A nanobody against a DUF5615 domain-containing protein

The starting design was a nanobody that sat across helices, strands and loops of a DUF5615 domain-containing protein from Sphingomonadaceae, held mostly by hydrophobic side chains.

Target sequence: MKFFADHCVPESACKLLEGRGHTVIRLRDVLPTDTPDPIVAKAAQDSDAILLTHDGDFKAVAPRIPIGQRNRFRKLSKVHLAVEHVKSESRLGEAITLVEFEWVSAQKRRDRRVHVVVQPSVIKTHR

Starting nanobody: EVQLVESGGGLVQAGGSLRLSCVASGITLSGFFSAWYRQPPGNERDWVATIISHYTAYADSVKGRFTVSRDNAKNTLYLQMNSLEPEDTATYYCWDFDYPIWGQGTLVTVSS

Co-folded model of the target and the binder:
């Protein structure tokens, strides 16, 4: 899988994903921190990558997209780390097998989208 | 085989201009996510500019002087460098998200 790691994602979480054989592009290496969320979402979706982020408000970016263009982001895959930054690696480690399963399952669906929310004690999937 | 090949570097006096090119072979540049980096002599590789679709972003040190662009018909990424300063002396590399490999780069030397 390819991951696009938001600037708030700790390096330890990126290395965990790389250690499992995934590709990680770190947003801080390719974009300014003030890059608009619609641009980040477009880059992740067009790259067939999963956006890894701590920002729960990233979905709020969709309302700024013209109605006729909303389908352009229907296939955005996201893993939301809804945990304290210090917990990112450990909680991602507990969730990664589920994320990998959801990715394989999503390839059989029309939208091919993964959406996982990692909370302190619960992992939620949205299909 | 997919390759990214940088060209257009050379020796230029301060205040001068250069246009760098990056040609992708074996792929059509999707045109959505490419970047330029530079490595000054004896230093680490630094981010210079990024283009995502029509969105462009620049490192603070090059804003207003450098322009990244793309010509999809020629399968070519460009970096227009104006008002060059000695601090811009580096080997310049292009990068593409779909093919995250480094070429040999193109050397730019800015004399004072």
């Amino acid at each position: 899988m390819k991951f696009f790691a938001d600037h708030c994602v700790p390096e330890s979480a990126c290395k965990l994903l790389e250690g499992r054989g995934h590709t990680v592009i770190r947003l801080r290496d390719v974009l300014p921190t003030d890059t608009p969320d619609p641009i980040v979402a477009k880059a992740a979706q067009d790259s067939d990558a999963i956006l890894l982020t701590h920002d729960g408000d990233f979905k709020a970016v969709a309302p700024r997209i013209p109605i006729g263009q909303r389908n352009r982001f229907r296939k955005l895959s996201k893993v939301h780390l809804a945990v304290e930054h210090v917990k990112s690696e450990s909680r991602l480690g507990e969730a990664i097998t589920l994320v990998e399963f959801e990715w394989v399952s999503a390839q059989k669906r029309r939208d091919r989208r993964v959406h996982v929310v990692v909370q302190p004690s619960v992992i939620k999937t949205h299909r | 085989e997919v390759q990214l090949v940088e060209s257009g570097g050379g020796l230029v006096q301060a205040g001068g201009s250069l246009r760098l090119s990056c040609v992708a072979s074996g792929i059509t540049l999707s045109g959505f996510f490419s970047a330029w980096y530079r490595q000054p002599p004896g230093n680490e590789r630094d981010w210079v500019a990024t283009i995502i679709s029509h969105y462009t972003a620049y490192a603070d040190s090059v804003k207003g002087r450098f322009t990244v662009s793309r010509d999809n018909a020629k399968n070519t990424l460009y970096l227009q460098m104006n008002s060059l300063e000695p601090e811009d002396t580096a080997t310049y590399y292009c990068w593409d998200f779909d093919y995250p490999i480094w070429g040999q780069g193109t050397l730019v030397t800015v004399s004072s």

Numbering runs sequentially along each chain, not by an antibody scheme. The nanobody's CDR1 and CDR2 covered the target's helical patch around Val30, Ile39 and Ala43, while CDR3 reached the strand residues Lys2 and Ile25. Every structure and change in binding described here was computed, and none was measured. Each design was built on the best so far, which I'll call the reference, and compared with it.

We began with F33P, T50P and W95H. Phe33 in CDR1 touched the target's Phe4, Val30 and Ala43. Thr50 in CDR2 hydrogen-bonded to Val30's backbone and met Leu31, and Trp95 in CDR3 leaned on Val30. The variant showed reduced predicted binding. It could not be placed reliably, perhaps because the prolines removed a ring and a hydroxyl while constraining the backbone.

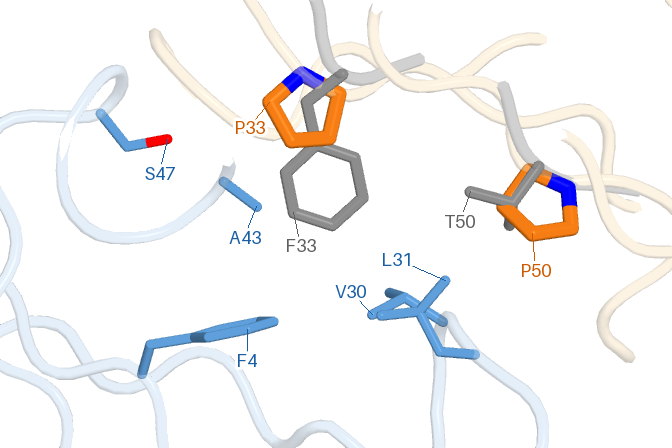
F33P and T50P overlaid on the earlier pose near Phe4, Val30 and Ala43, with old side chains gray, new ones orange and target residues blue. Here and below, any dashes link polar atoms that lie close in one sampled model; the description keeps to bonds found in a majority of the models.

Next came F32R, Y55G and F97L. Phe32 in CDR1 rested against the target's Asp46, Tyr55 in CDR2 covered Thr35, Pro36 and Ile39, and Phe97 in CDR3 met Lys2, Ile25 and Ser47. With these mutations, affinity was expected to fall. The pose was uncertain, and losing three aromatic rings probably cost too much packing.

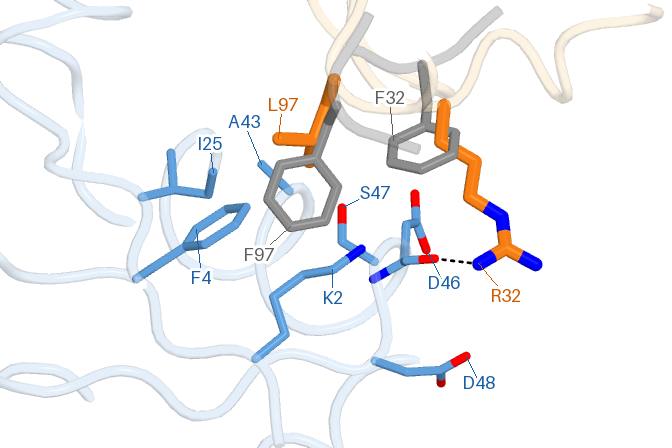
F97L and F32R beside the target's Lys2, Ile25 and Asp46.

T50S and Y55L changed the nanobody's hydrogen-bond donor to Val30 and its ring over Pro36. Against the reference, this was a predicted regression. No dependable pose emerged. Serine keeps a hydroxyl and leucine is hydrophobic, so shape may have mattered too.

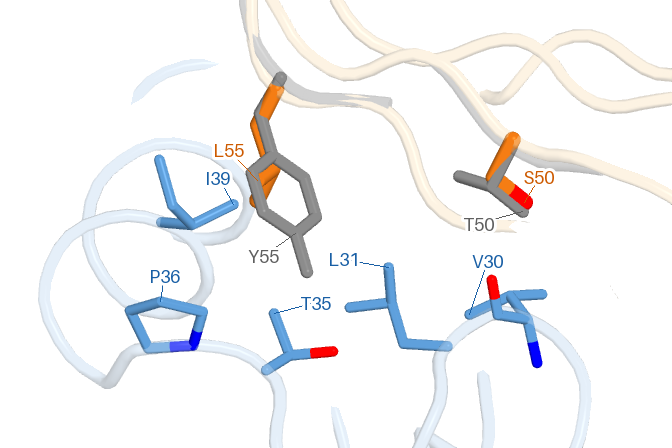
Y55L and T50S overlaid on the earlier pose near the target's Val30, Pro36 and Ile39.

D98K and Y99R altered two CDR3 residues with no lasting target contact. The variant showed improved predicted binding and became the reference. Lys98 formed a salt bridge with the target's Asp48, and both it and Phe97 made backbone hydrogen bonds to Lys2. Reversing a negative charge near Asp48 plausibly helped, though Arg99, which found no partner, may have contributed indirectly.

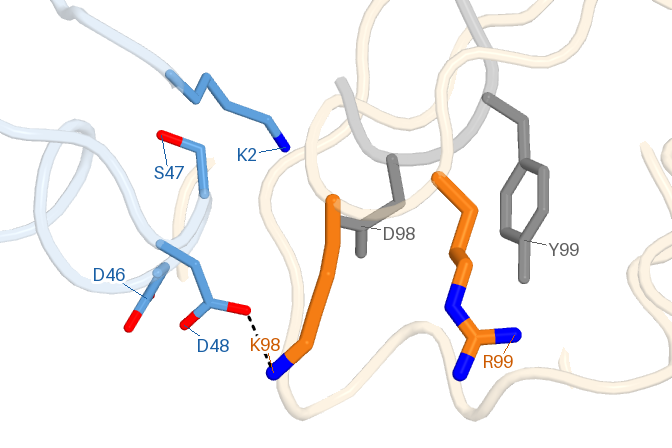
D98K and Y99R with the target's Lys2, Ser47 and Asp48.

Then came T50D and I52V in CDR2. Thr50 still bonded to the target's Val30, and Ile52 touched Leu31, Lys42 and Ala43. Affinity was predicted to drop sharply. The placement was unreliable. Aspartate cannot normally donate a hydrogen bond to a backbone carbonyl, and its charge may have been unwelcome beside Leu31.

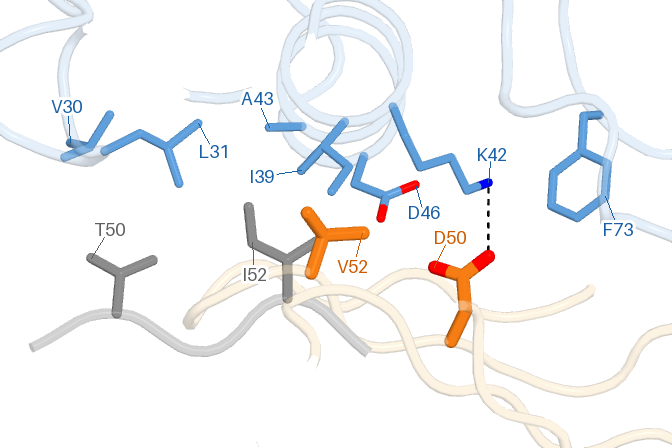
I52V and T50D near the target's Val30, Leu31 and Ala43.

T50A and F97W removed that same hydroxyl and enlarged the ring lying on the target's Ile25 and Val30. The computed result was a large step back. With no trustworthy pose, a missing hydrogen bond and a crowded indole both remained possible causes.

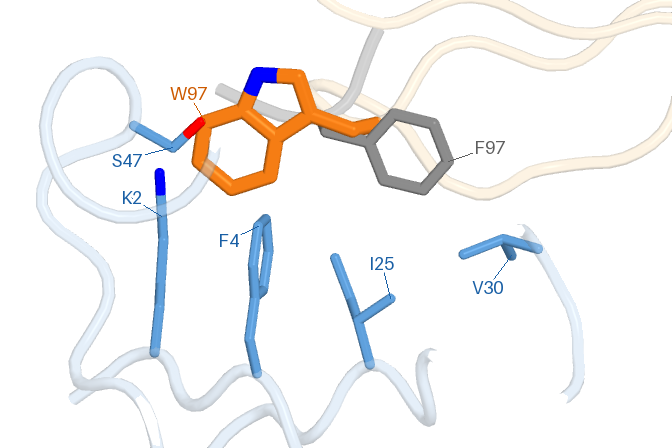
F97W with the target's Lys2, Ile25 and Val30.

In F32R with F33L, the first position only grazed the target's Asp46, while the second lay against Phe4, Val30, Ala43 and Ser47. This variant showed greatly reduced predicted binding. It found no settled position. Arginine might have paired with Asp46, but leucine probably filled the hydrophobic patch less well than a ring.

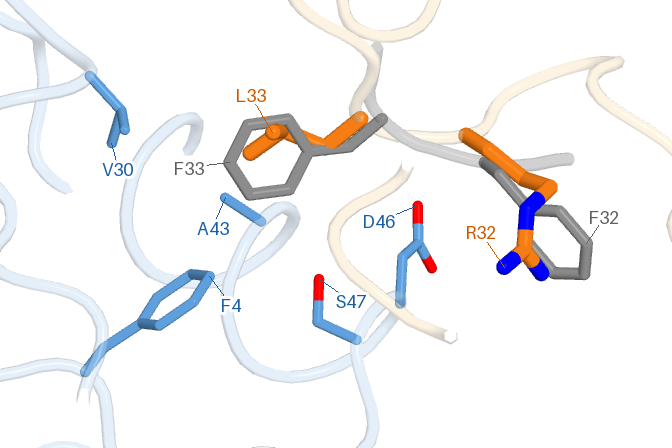
F33L and F32R near the target's Phe4, Val30 and Asp46.

The next design combined I52V, S53D and P100L. Ile52 met the target's Leu31, Lys42 and Ala43, Ser53 brushed Lys42, and Pro100 in CDR3 had no steady partner. Affinity was expected to rise, and all three were carried forward. Val52 settled against Ile39 and Ala43, Asp53 against Lys42, and Leu100 against Lys2 and Thr23. The nanobody's Tyr55 gained a hydrogen bond to Thr35, while its Tyr37 lost one to Asp29. Complementary charge and wider strand coverage may both have helped. Valine's presence here also cast suspicion on T50D in the earlier pairing.

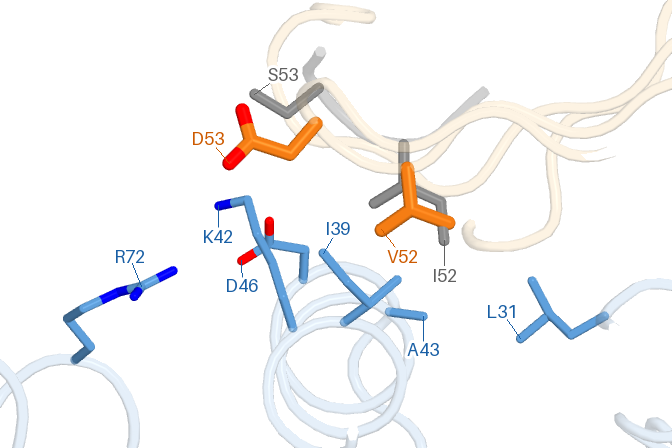
I52V and S53D with the target's Ile39, Lys42 and Ala43.

F33L, Y55I and F97L made three aromatics aliphatic. Phe33 now also reached the target's Leu27 and Leu31, Tyr55 bonded to Thr35, and Phe97 covered Ile25 and Val30. Against the new reference, this was a major predicted regression. The pose was doubtful, suggesting that hydrophobicity alone could not replace broad, flat rings.

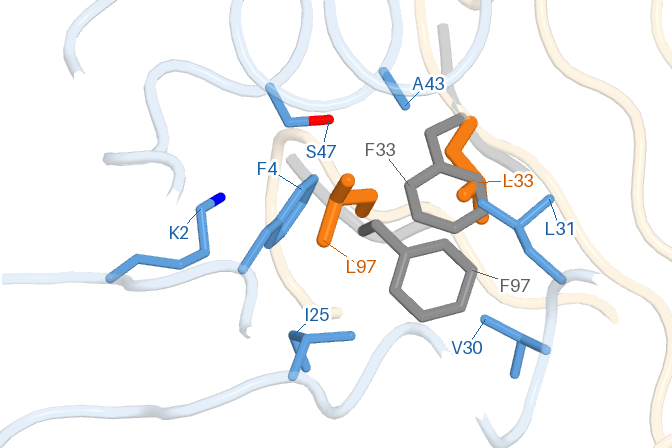
F33L and F97L overlaid on the earlier pose near the target's Phe4, Ile25 and Val30.

F97V and L100F changed the CDR3 residues on the target's Ile25 and Val30, and on Lys2 and Thr23, respectively. The variant showed much weaker predicted binding. Val97 kept Ile25 but lost Val30 and the backbone bond to Lys2, and Phe100 traded Lys2 for Ile25. A ring at 100 apparently could not stand in for one at 97.

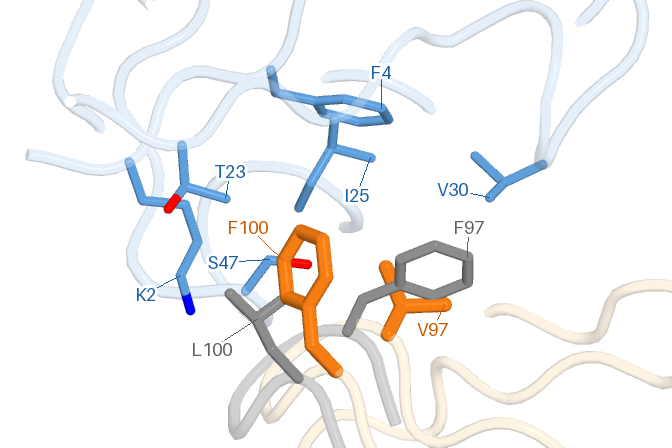
F97V and L100F with the target's Lys2, Thr23, Ile25 and Val30.

F32L and F33V replaced the light touch on the target's Asp46 and the ring amid Phe4, Leu27, Val30, Leu31 and Ala43. With this pair, affinity was expected to fall steeply. Leu32 rested on Asp46, but Val33 reached only Ala43, probably leaving the hydrophobic patch underfilled.

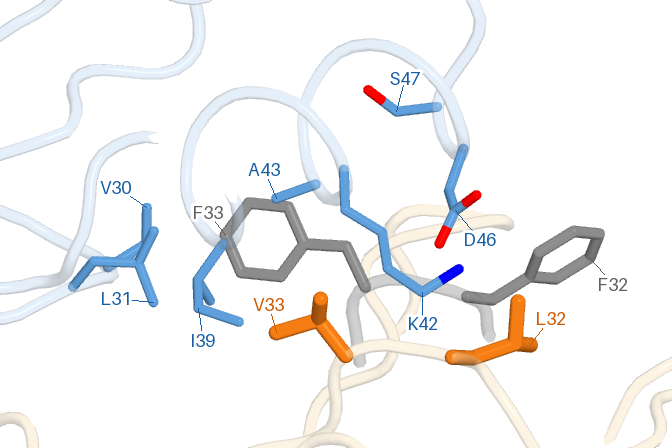
F33V and F32L near the target's Val30, Ala43 and Asp46.

D53Y, Y55F and F97L took away the acid beside the target's Lys42, the hydroxyl bonded to Thr35 and the ring on Ile25. The prediction put this far behind the reference. Its position was unresolved, and any of those losses could have been responsible.

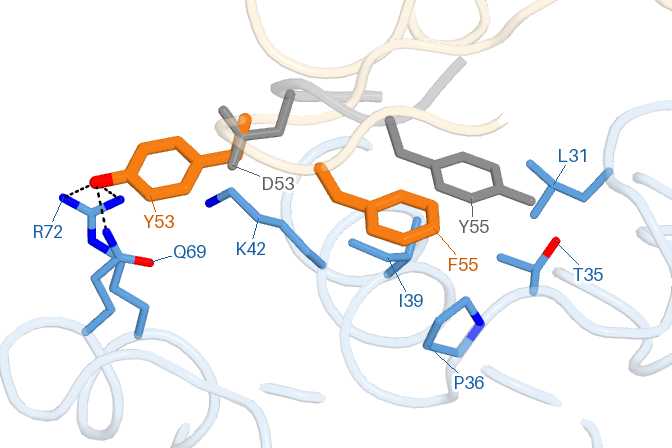
Y55F and D53Y near the target's Thr35, Pro36 and Lys42.

G31S and F32L lay in CDR1, where Gly31 skimmed the target's Lys42 and Asp46, and Phe32 skimmed Asp46. The variant showed essentially unchanged predicted binding, so the reference stayed. Ser31 held no contact and Leu32 only brushed those target residues. This edge seemed tolerant, pointing to F33V as the likelier problem earlier.

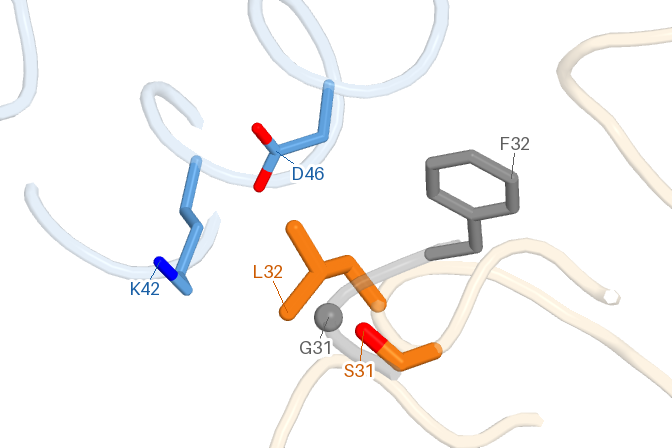
F32L and G31S beside the target's Lys42 and Asp46.

F33M, A57E and K98D changed the ring on the target's Phe4, a small CDR2 residue against Pro32, and the salt bridge to Asp48. Affinity was predicted to decrease greatly. No reliable pose was found. Asp98 may have repelled Asp48, while flexible methionine and charged glutamate may have spoiled the packing.

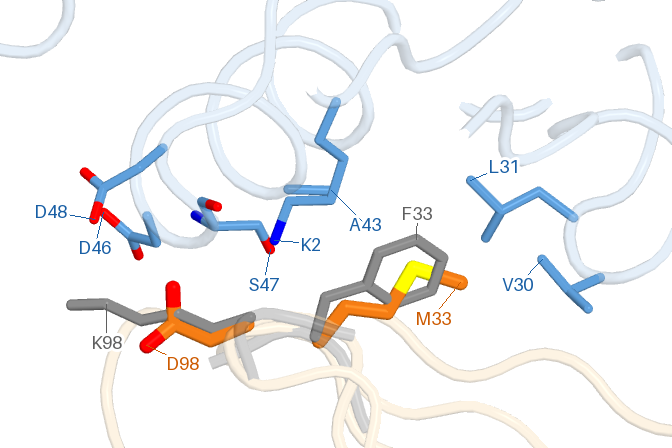
F33M and K98D overlaid on the earlier pose near the target's Val30, Ala43 and Asp48.

F33P, T50A and Y55R replaced the nanobody's contacts with Phe4, Val30's backbone and the Thr35 loop. This was a severe computed regression. The placement was again uncertain, plausibly because three anchors went at once.

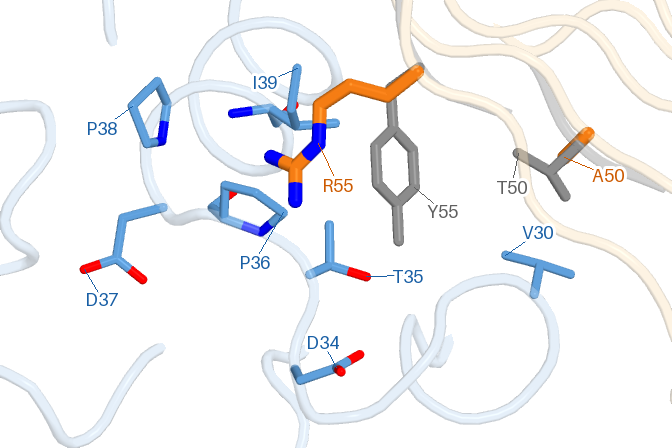
Y55R and T50A overlaid on the earlier pose near the target's Val30, Thr35 and Pro36.

V52G, Y55F and L100V trimmed side chains touching the target's Ile39 and Ala43, Thr35, and Lys2 and Thr23, respectively. The variant showed far poorer predicted binding. It had no convincing pose. Glycine may have left a cavity, compounded by the lost hydroxyl and shorter reach at 100.

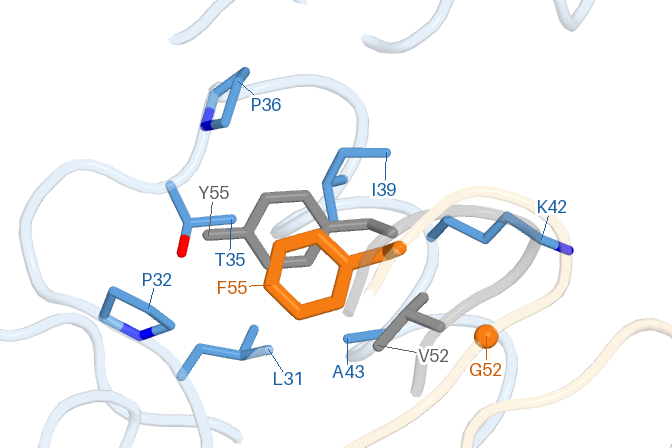
Y55F and V52G near the target's Thr35, Ile39 and Ala43.

S30I and F32L returned to CDR1, where Ser30 had no steady partner and Phe32 just reached the target's Asp46. Affinity was expected to increase, and both were kept. Leu32 lay against Asp46 and made a backbone hydrogen bond to it, and the nanobody's Asp53 now formed a salt bridge with Lys42. Ile30 held no target contact. Since F32L had changed little alongside G31S, this pair may have reshaped the loop together, though the contacts did not show how.

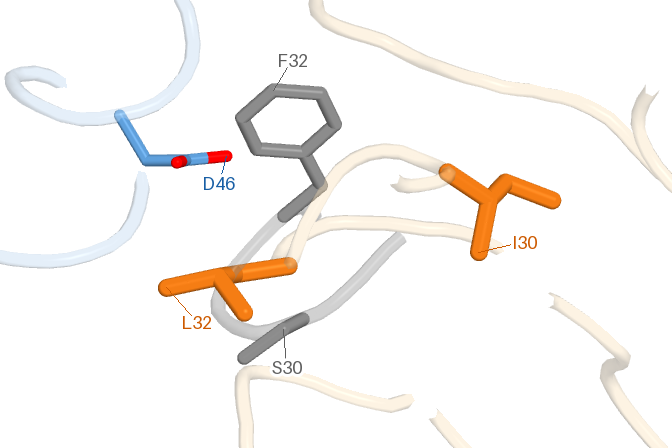
F32L and S30I beside the target's Asp46.

That design was the best overall, predicted to bind far better than the start, with a confidently modelled interface. It carried S30I, F32L, I52V, S53D, D98K, Y99R and P100L.

Final nanobody: EVQLVESGGGLVQAGGSLRLSCVASGITLIGLFSAWYRQPPGNERDWVATIVDHYTAYADSVKGRFTVSRDNAKNTLYLQMNSLEPEDTATYYCWDFKRLIWGQGTLVTVSS

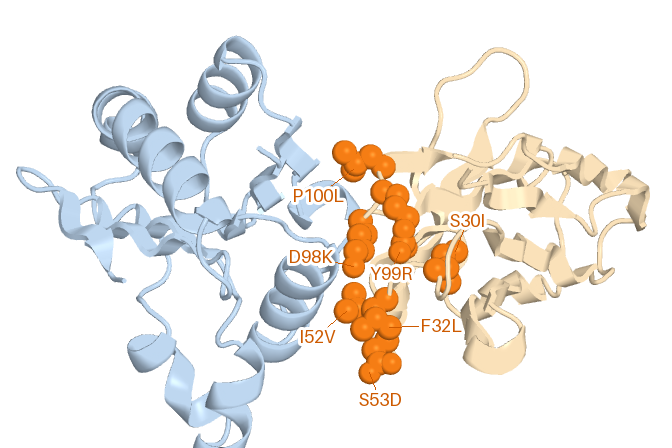
The final complex, with the target pale blue, the nanobody pale orange and side chains that differ from the start as orange spheres.

So what did this target want? The predictions favored a binder with Phe33 on the target's Phe4, Leu27, Val30 and Ala43, Phe97 on Ile25 and Val30, and Tyr55 over Pro36 and Ile39, bonded to Thr35. They favored Thr50 bonded to Val30's backbone and a compact hydrophobe at 52. Around that core, they favored an acid at 53 facing the target's Lys42, a base at 98 facing Asp48, and leucines at 32 and 100 against Asp46 and the strands.

The predictions argued against replacing the binder's Phe33, Thr50, Tyr55 or Phe97, even conservatively, and against glycine at 52 or an acid at 98. Because mutations always came in groups, these preferences remain inferences from combinations.